Biochemist: The target is a DUF6221 family protein from Streptomyces, possibly a single domain of it: MNDLVQFLRDQLDEEQRVAEAAPRGPWAVTDAGSIVDADGGRVVSSVGGALDGRVSRWPEGPVVAHVLAHDPARVLREIDAKRKLLDEFEQADRYSRTTWGQSNADQSRARTLGKVLRLLALPYADRPGYREEWRP

The starting binder is a nanobody, numbered sequentially along its chain: QVQLQESGGGLVQAGGSLRLSCAASGSDISNYIMGWYRQAPGKEREQVAGIFNSRHISYADSVKGRFTISRDNDTVYLQMNSLKPEDTAVYYCAAIDLKRPSDESDLEYWGQGTQVTVSS

Co-folded model of the target and the binder:
């Protein structure tokens, strides 16, 4: 379990570095269709054109919706929630290893949170250092 | 450095109640398990009750249902109800660092102890 915790922290650290290096969220779309950062700086310029009387604009609406839903501000909030879950597991695990934490309830809590961490690791199963023994 | 001071011991009749207090000073104890141990004459020291937070509370089988441990910032309490002569002991407060990632054993701090005597 210590190796799984460390693996997850390493993945969250990398994701955090990427999110912090990106233009600061929240991102928004302008009337012209561009995506801008929290300071109004451009993240993605819109491109439009006409062909046979049809007007097209890139990026298209579904793409814009997906990009805005996963901006750096959102990603950082997700990382924070995952770090709190890792902290909950470590408290339960360390307590369960002390002479105080030997009850069935204490042992069950640590095991259950350990299973939650294995689920949390599934999005990273393609990353170097993932161990197949962690798969739920 | 953590310093622990117990209080609230004394003499009580069987069936009575006492409330022990353990005041901590010197350092933040938010990451410590706070525990009560006791040692009766001629016996080994034993765990009585421990608390880290509301999800991590432990009791010895011999005191379950009669004793309640609780925590308020730097003070830990042990409410002892339905006391029996076999509860007679010196009660010690201890603090154990839960978050220390050391290759050393958990660091323990101990109080001086407070006598609890339950007469029949």
């Amino acid at each position: 379990m210590n190796d799984l915790v460390q693996f997850l922290r390493d993945q969250l650290d990398e994701e955090q570095r990427v999110a912090e290096a990106a233009p600061r969220g929240p991102w928004a779309v302008t009337d012209a269709g561009s995506i801008v950062d929290a300071d109004g700086g451009r993240v993605v310029s819109s491109v439009g054109g006409a062909l046979d009387g049809r007007v097209s604009r890139w990026p298209e609406g579904p793409v814009v919706a997906h990009v805005l839903a996963h901006d750096p501000a959102r990603v950082l909030r997700e990382i924070d929630a995952k770090r709190k879950l890792l902290d909950e597991f470590e408290q339960a695990d360390r307590y369960s290893r002390t002479t105080w934490g030997q009850s069935n309830a204490d042992q069950s809590r640590a095991r259950t949170l350990g299973k939650v961490l294995r689920l949390l690791a599934l999005p990273y199963a393609d990353r170097p250092g993932y161990r197949e023994e962690w798969r739920p | 450095q953590v310093q622990l001071q117990e209080s609230g011991g004394g003499l009580v009749q069987a069936g009575g109640s006492l409330r022990l207090s353990c005041a901590a000073s010197g350092s933040d104890i938010s990451n410590y398990i706070m525990g009560w141990y006791r040692q009766a004459p001629g016996k080994e020291r034993e765990q009585v009750a421990g608390i880290f937070n509301s999800r991590h509370i432990s009791y010895a089988d011999s005191v379950k249902g009669r004793f309640t441990i609780s925590r308020d910032n730097d003070t830990v309490y042990l409410q002892m109800n339905s006391l029996k002569p076999e509860d007679t002991a010196v009660y010690y407060c201890a603090a154990i660092d839960l978050k220390r990632p050391s290759d050393e054993s958990d660091l323990e701090y101990w109080g001086q102890g407070t006598q609890v005597t339950v007469s029949s």

Structural biologist: All structures here are computer models, and all effects on binding are predicted from them rather than measured.

Biochemist: What happens when we change the binder's isoleucine 33 to methionine and arginine 55 to glutamate?

Structural biologist: Predicted binding is weaker. Originally, Ile33 in CDR1 lies against the target's Tyr95, Thr98 and Trp100, while Arg55 in CDR2 forms a salt bridge with target Glu88. The variant has no reliable pose, so neither substitution can be singled out.

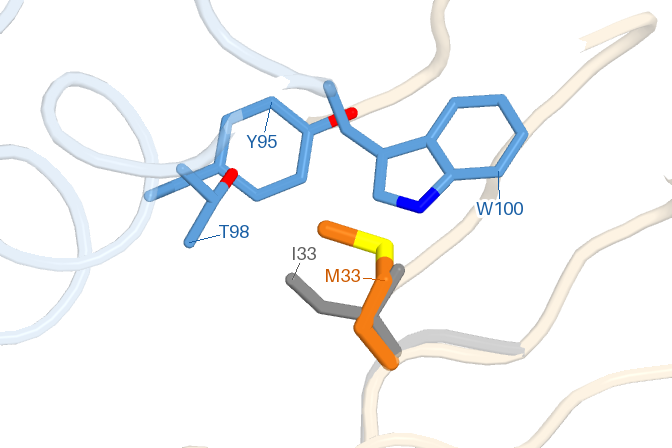
Isoleucine 33 to methionine, overlaid on the earlier pose near target Tyr95, Thr98 and Trp100, with the old side chain gray, the new orange and the target blue. These views use one predicted model apiece and draw its polar contacts as dashes; the description keeps to bonds found in a majority of the models.

Biochemist: And arginine 55 to lysine with serine 58 to tyrosine?

Structural biologist: That ranks lower than the start, with an uncertain pose. Lysine keeps the charge, but tyrosine may be too bulky to replace CDR2's Ser58, which hydrogen-bonds to the target's Tyr95 and Trp100 backbone.

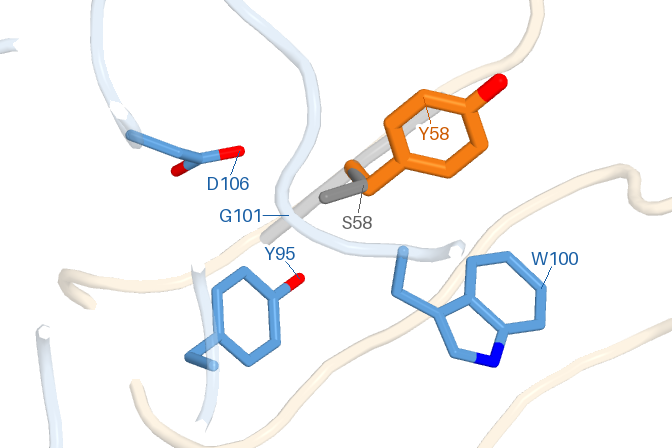
Serine 58 to tyrosine, overlaid on the earlier pose near target Tyr95, Trp100, Gly101 and Asp106.

Biochemist: What about glycine 35 to tryptophan and serine 58 to tryptophan?

Structural biologist: The predicted effect is negative. Gly35 in CDR1 grazes the target's Trp100, and Ser58 sits against it. Two large rings could crowd that residue, although the model gives no dependable placement.

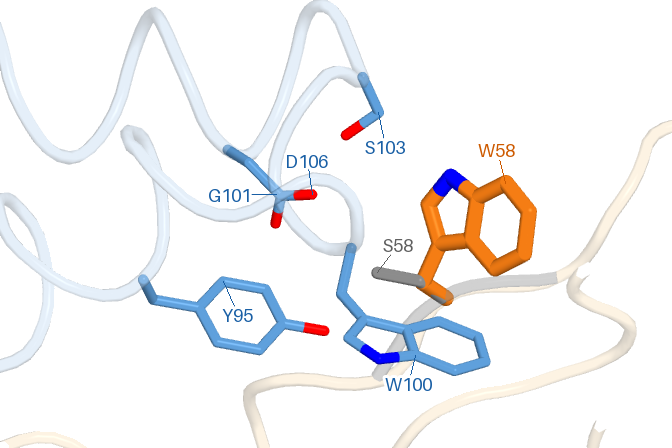
Serine 58 to tryptophan, overlaid on the earlier pose near target Tyr95, Trp100, Gly101, Ser103 and Asp106.

Biochemist: How does proline 101 to valine fare?

Structural biologist: It is predicted to be advantageous and becomes the incumbent. Pro101 in CDR3 makes no consistent contact, whereas valine rests against the target's Arg97 and Thr98. Its branched, nonpolar side chain probably buries extra surface there.

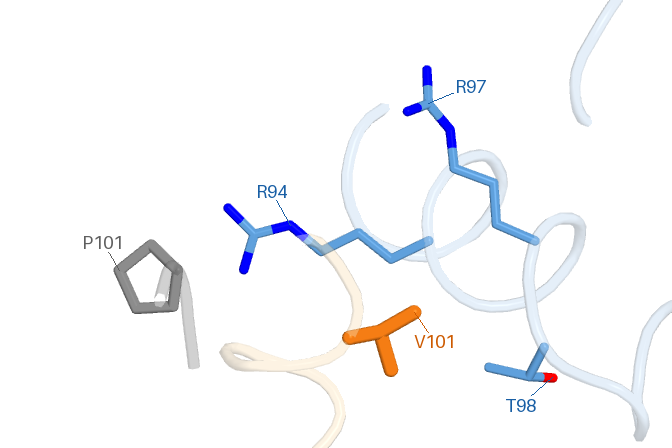
Proline 101 to valine near target Arg94, Arg97 and Thr98, with the old binder overlaid on the new pose.

Biochemist: With Val101 in place, what about phenylalanine 52 to tyrosine and leucine 98 to glutamine?

Structural biologist: Predicted binding is much weaker. Phe52 in CDR2 covers the target's Gln91 and Tyr95, and Leu98 in CDR3 covers its Arg94 and Tyr95. Both substitutions add polarity around that tyrosine ring, a plausible cost, but the pose is unresolved.

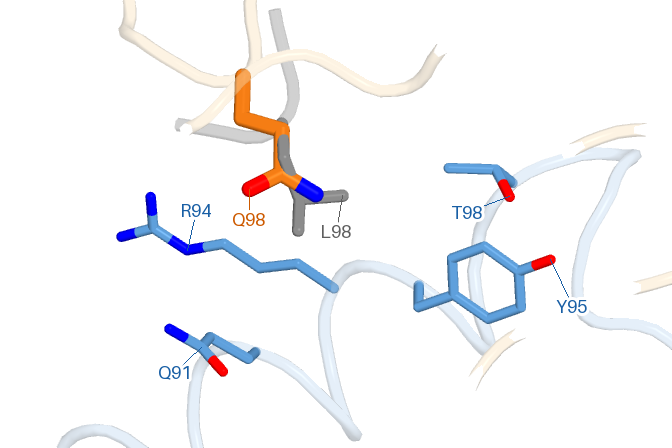
Leucine 98 to glutamine, overlaid on the earlier pose near target Gln91, Arg94, Tyr95 and Thr98.

Biochemist: Suppose we change glycine 50 to tryptophan and arginine 55 to alanine.

Structural biologist: That ranks far lower, without a trustworthy pose. Gly50 in CDR2 brushes the target's Tyr95 and Trp100, perhaps leaving no room for a ring, and alanine cannot form the salt bridge to target Glu88.

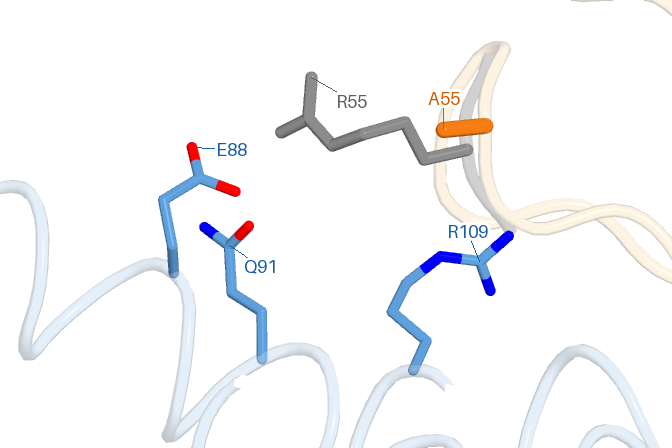
Arginine 55 to alanine, overlaid on the earlier pose near target Glu88, Gln91 and Arg109.

Biochemist: And glycine 35 to leucine with arginine 55 to tryptophan?

Structural biologist: This is expected to be a much weaker binder. It adds bulk beside the target's Trp100 and removes the charge facing its Glu88. The model cannot place it convincingly, so either could matter.

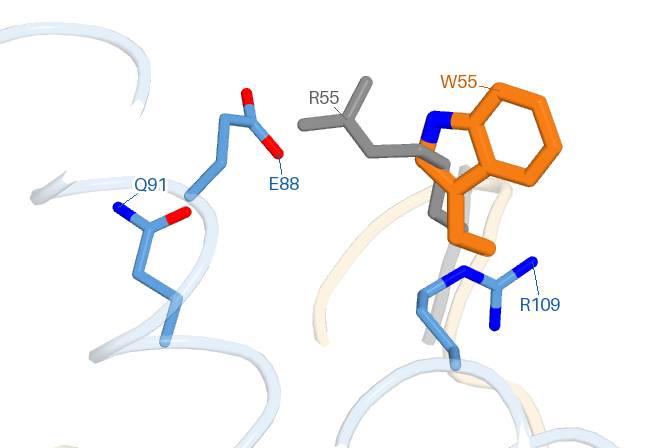
Arginine 55 to tryptophan near target Glu88, Gln91 and Arg109.

Biochemist: What about arginine 55 to alanine with leucine 98 to glycine?

Structural biologist: It ranks below the incumbent, and its pose is unclear. Besides giving up the salt bridge, it removes the side chain covering the target's Arg94 and Tyr95 and may loosen CDR3.

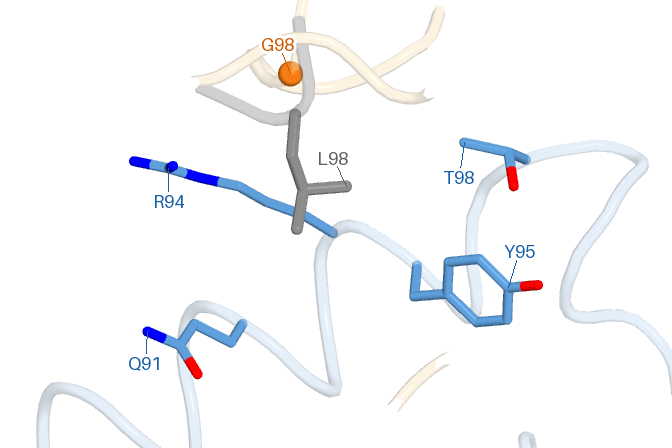
Leucine 98 to glycine near target Gln91, Arg94, Tyr95 and Thr98.

Biochemist: What does phenylalanine 52 to leucine do?

Structural biologist: It is predicted to be tolerated, ranking about level, so the incumbent stays. Leucine meets the same target residues, Gln91 and Tyr95, and the binder's His56 also reaches Gln91. Position 52 apparently does not need an aromatic ring.

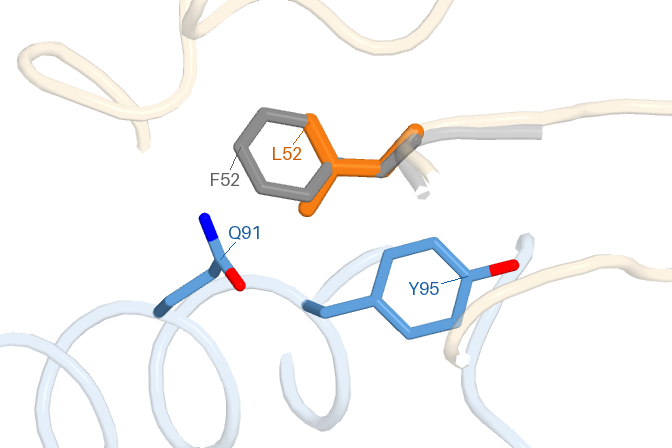
Phenylalanine 52 to leucine near target Gln91 and Tyr95.

Biochemist: How about histidine 56 to tyrosine and aspartate 106 to glutamine?

Structural biologist: Predicted binding is much stronger, and both enter the incumbent. In CDR2, His56 touches the target's Ala92 and Tyr95; tyrosine also reaches Gln91 and Arg109 and hydrogen-bonds to the Ala92 backbone. In CDR3, Asp106 has no lasting contact, but the longer, neutral glutamine meets target Thr98 and Thr99, hydrogen-bonding to Thr99's side chain and backbone.

The binder's framework Gln47 also gains a bond to that backbone, while Ser58 loses both its hydrogen bonds. Either substitution could supply the gain.

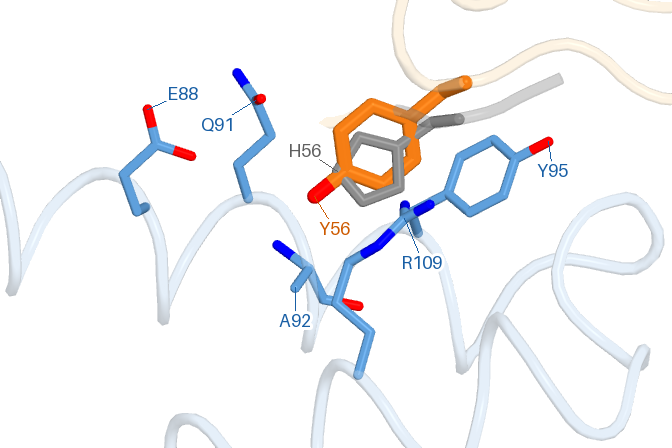
Histidine 56 to tyrosine near target Glu88, Gln91, Ala92, Tyr95 and Arg109.

Biochemist: From there, what does leucine 98 to tryptophan do?

Structural biologist: It is predicted to be strongly damaging. Leucine touches the target's Arg94 and Tyr95; tryptophan keeps Arg94 and picks up Gln91 but leaves Tyr95. The large ring seems a poor fit, even though the binder's Ser58 regains its hydrogen bonds.

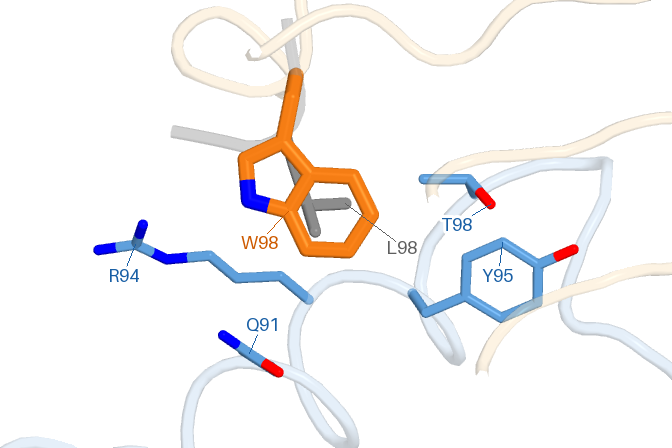
Leucine 98 to tryptophan near target Gln91, Arg94, Tyr95 and Thr98.

Biochemist: And tyrosine 56 to asparagine?

Structural biologist: The predicted effect is negative. Of tyrosine's target partners, the shorter asparagine keeps only Tyr95. The binder's Arg55 loses hydrogen bonds to target Gln91 and Arg109 and sits near Arg109's like charge, while Val101 slips off target Arg97. The ring probably steadies its neighbors as well as supplying contact.

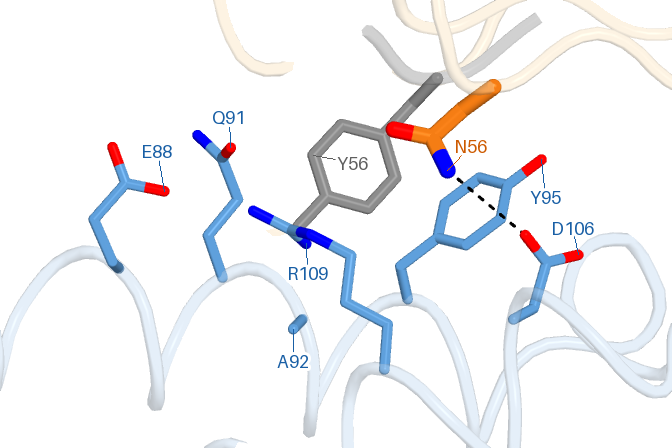
Tyrosine 56 to asparagine near target Glu88, Gln91, Ala92, Tyr95, Asp106 and Arg109.

Biochemist: What if tyrosine 56 to asparagine comes with leucine 98 to glutamate?

Structural biologist: That ranks far below the incumbent, with no credible pose. Glutamate might in principle pair with the target's Arg94, but it replaces nonpolar contact with target Tyr95, probably compounding the loss of the ring at 56.

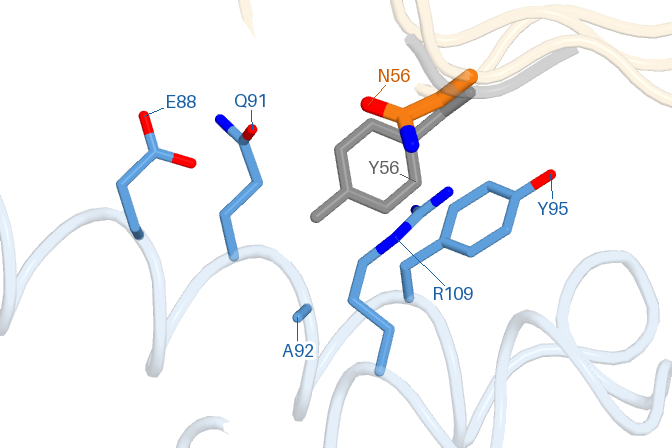
Tyrosine 56 to asparagine, overlaid on the earlier pose near target Glu88, Gln91, Ala92, Tyr95 and Arg109.

Biochemist: What about glycine 50 to asparagine and aspartate 103 to asparagine?

Structural biologist: Predicted binding is far weaker. Asp103 in CDR3 forms a salt bridge with the target's Arg97, which neutral asparagine cannot do, and a side chain at 50 may crowd target Trp100. With the pose undetermined, both remain conjectures.

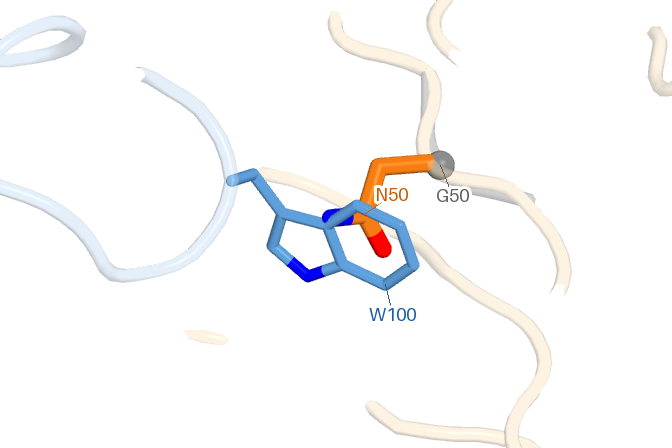
Glycine 50 to asparagine, overlaid on the earlier pose near target Trp100.

Biochemist: And leucine 98 to phenylalanine with valine 101 to threonine?

Structural biologist: The predicted effect is strongly negative. Phenylalanine keeps leucine's target partners and adds Gln91, which the binder's Phe52 loses. Threonine trades valine's contacts with target Arg97 and Thr98 for Arg94, and Ser58 recovers its hydrogen bonds. The rearrangement may suit CDR3 poorly, but the two effects cannot be separated.

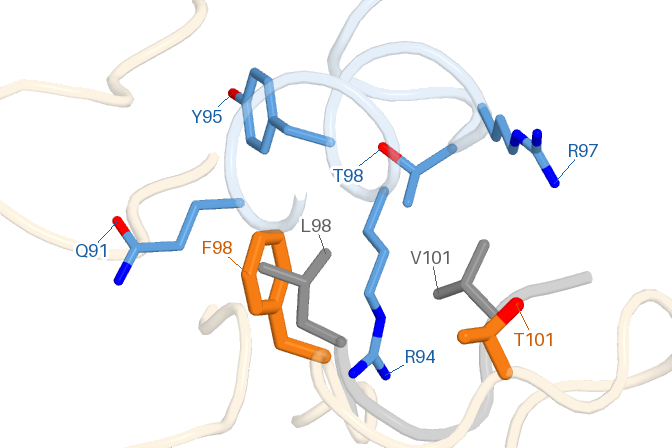
Leucine 98 to phenylalanine and valine 101 to threonine near target Gln91, Arg94, Tyr95, Arg97 and Thr98.

Biochemist: How do glycine 50 to asparagine and phenylalanine 52 to asparagine fare?

Structural biologist: The pair ranks much lower, and no pose is convincing. Polar amides replace a glycine beside the target's Trp100 and a ring against its Gln91 and Tyr95, plausibly costing both room and hydrophobic contact.

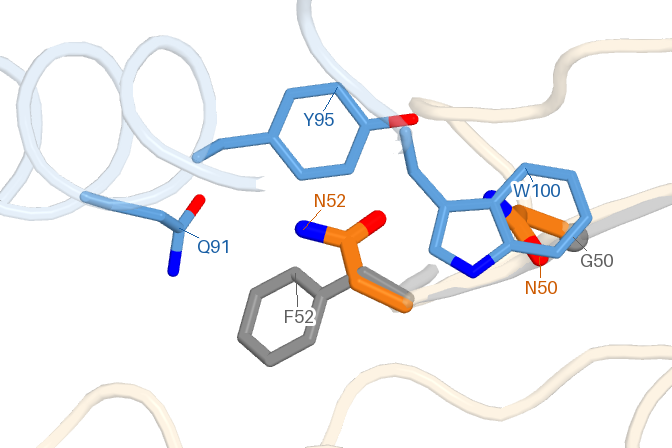
Glycine 50 and phenylalanine 52 to asparagine, overlaid on the earlier pose near target Gln91, Tyr95 and Trp100.

Biochemist: What about phenylalanine 52 to leucine with arginine 55 to aspartate?

Structural biologist: This is expected to be a stronger binder and becomes the incumbent. Leucine keeps the contacts with target Gln91 and Tyr95. Aspartate gives up arginine's salt bridge to Glu88 and hydrogen bond to Gln91, but retains the backbone hydrogen bond to Arg109. The binder's Asn53 now hydrogen-bonds to Gln91, and Leu98 touches it too.

Leu52 alone is neutral in an earlier background, which hints that Asp55 helps, perhaps by removing positive charge near Arg109. Neither is isolated here, though, and the other replacements at 55, including glutamate, appear only in lower-ranking pairs.

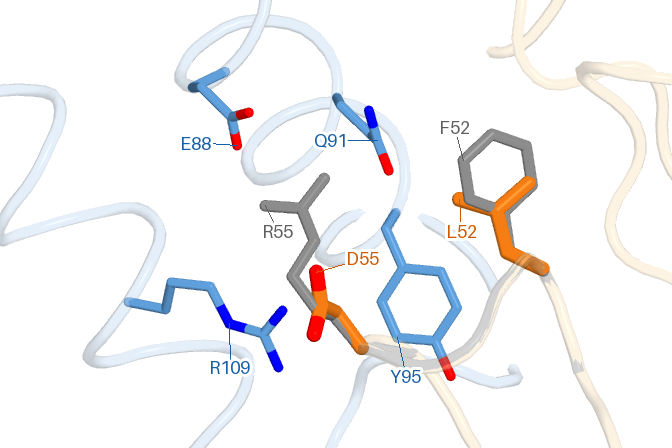
Arginine 55 to aspartate and phenylalanine 52 to leucine near target Glu88, Gln91, Tyr95 and Arg109.

Biochemist: And isoleucine 33 to leucine with asparagine 53 to isoleucine?

Structural biologist: Predicted binding is much weaker. Leu33 keeps the same target partners, but Ile53 in CDR2 cannot replace asparagine's hydrogen bond and only skims target Gln91. The binder's Tyr56 loses its bond to Ala92, and Leu98 leaves Gln91 and Tyr95, although Gln47 gains contact with Thr99. Position 53 is the likelier cause, but that is an inference.

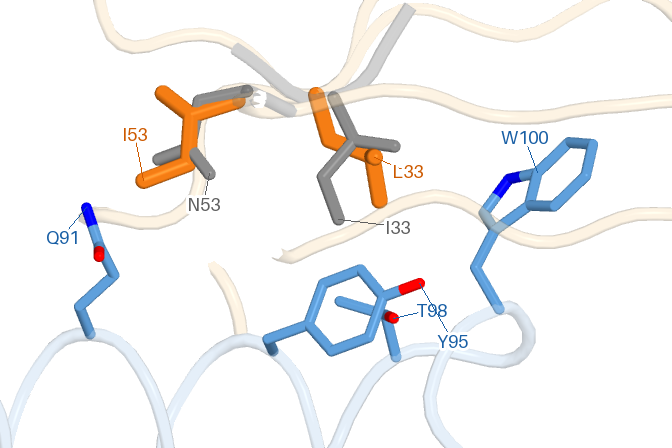
Isoleucine 33 to leucine and asparagine 53 to isoleucine near target Gln91, Tyr95, Thr98 and Trp100.

Biochemist: Which design ranks highest overall?

Structural biologist: The one carrying Leu52, Asp55, Tyr56, Val101 and Gln106. It ranks far above the start, and its predicted interface is moderately confident.

Its sequence is: QVQLQESGGGLVQAGGSLRLSCAASGSDISNYIMGWYRQAPGKEREQVAGILNSDYISYADSVKGRFTISRDNDTVYLQMNSLKPEDTAVYYCAAIDLKRVSDESQLEYWGQGTQVTVSS

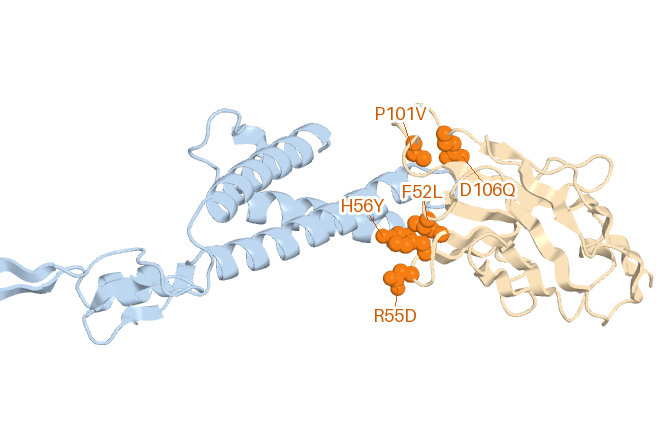
The final complex, with the target pale blue, the binder pale orange and side chains that differ from the start as orange spheres.

Biochemist: So what does this target want from a binder?

Structural biologist: The predictions favor hydrophobic cover around the target's Tyr95, from the binder's Ile33, leucine or phenylalanine at 52, Tyr56 and Leu98. Valine at 101 extends that cover to target Arg97 and Thr98. The target's Trp100 nestles against Ile33, Gln47, Ser58 and framework Tyr37, which also hydrogen-bonds to it.

Around this core, the favored design places polar partners: Asn53 for target Gln91, Gln47 and Gln106 for Thr99, Asp103 for Arg97, and Tyr56 and the Asp55 backbone for Arg109. The salt bridge to Glu88 appears dispensable.

The predictions disfavor tryptophan at 98 and asparagine at 56. With less certainty, since the evidence comes from paired substitutions, they argue against enlarging 35, 50 or 58, putting polar residues at 52, 98 or 101, and removing the polar groups at 53 or 103.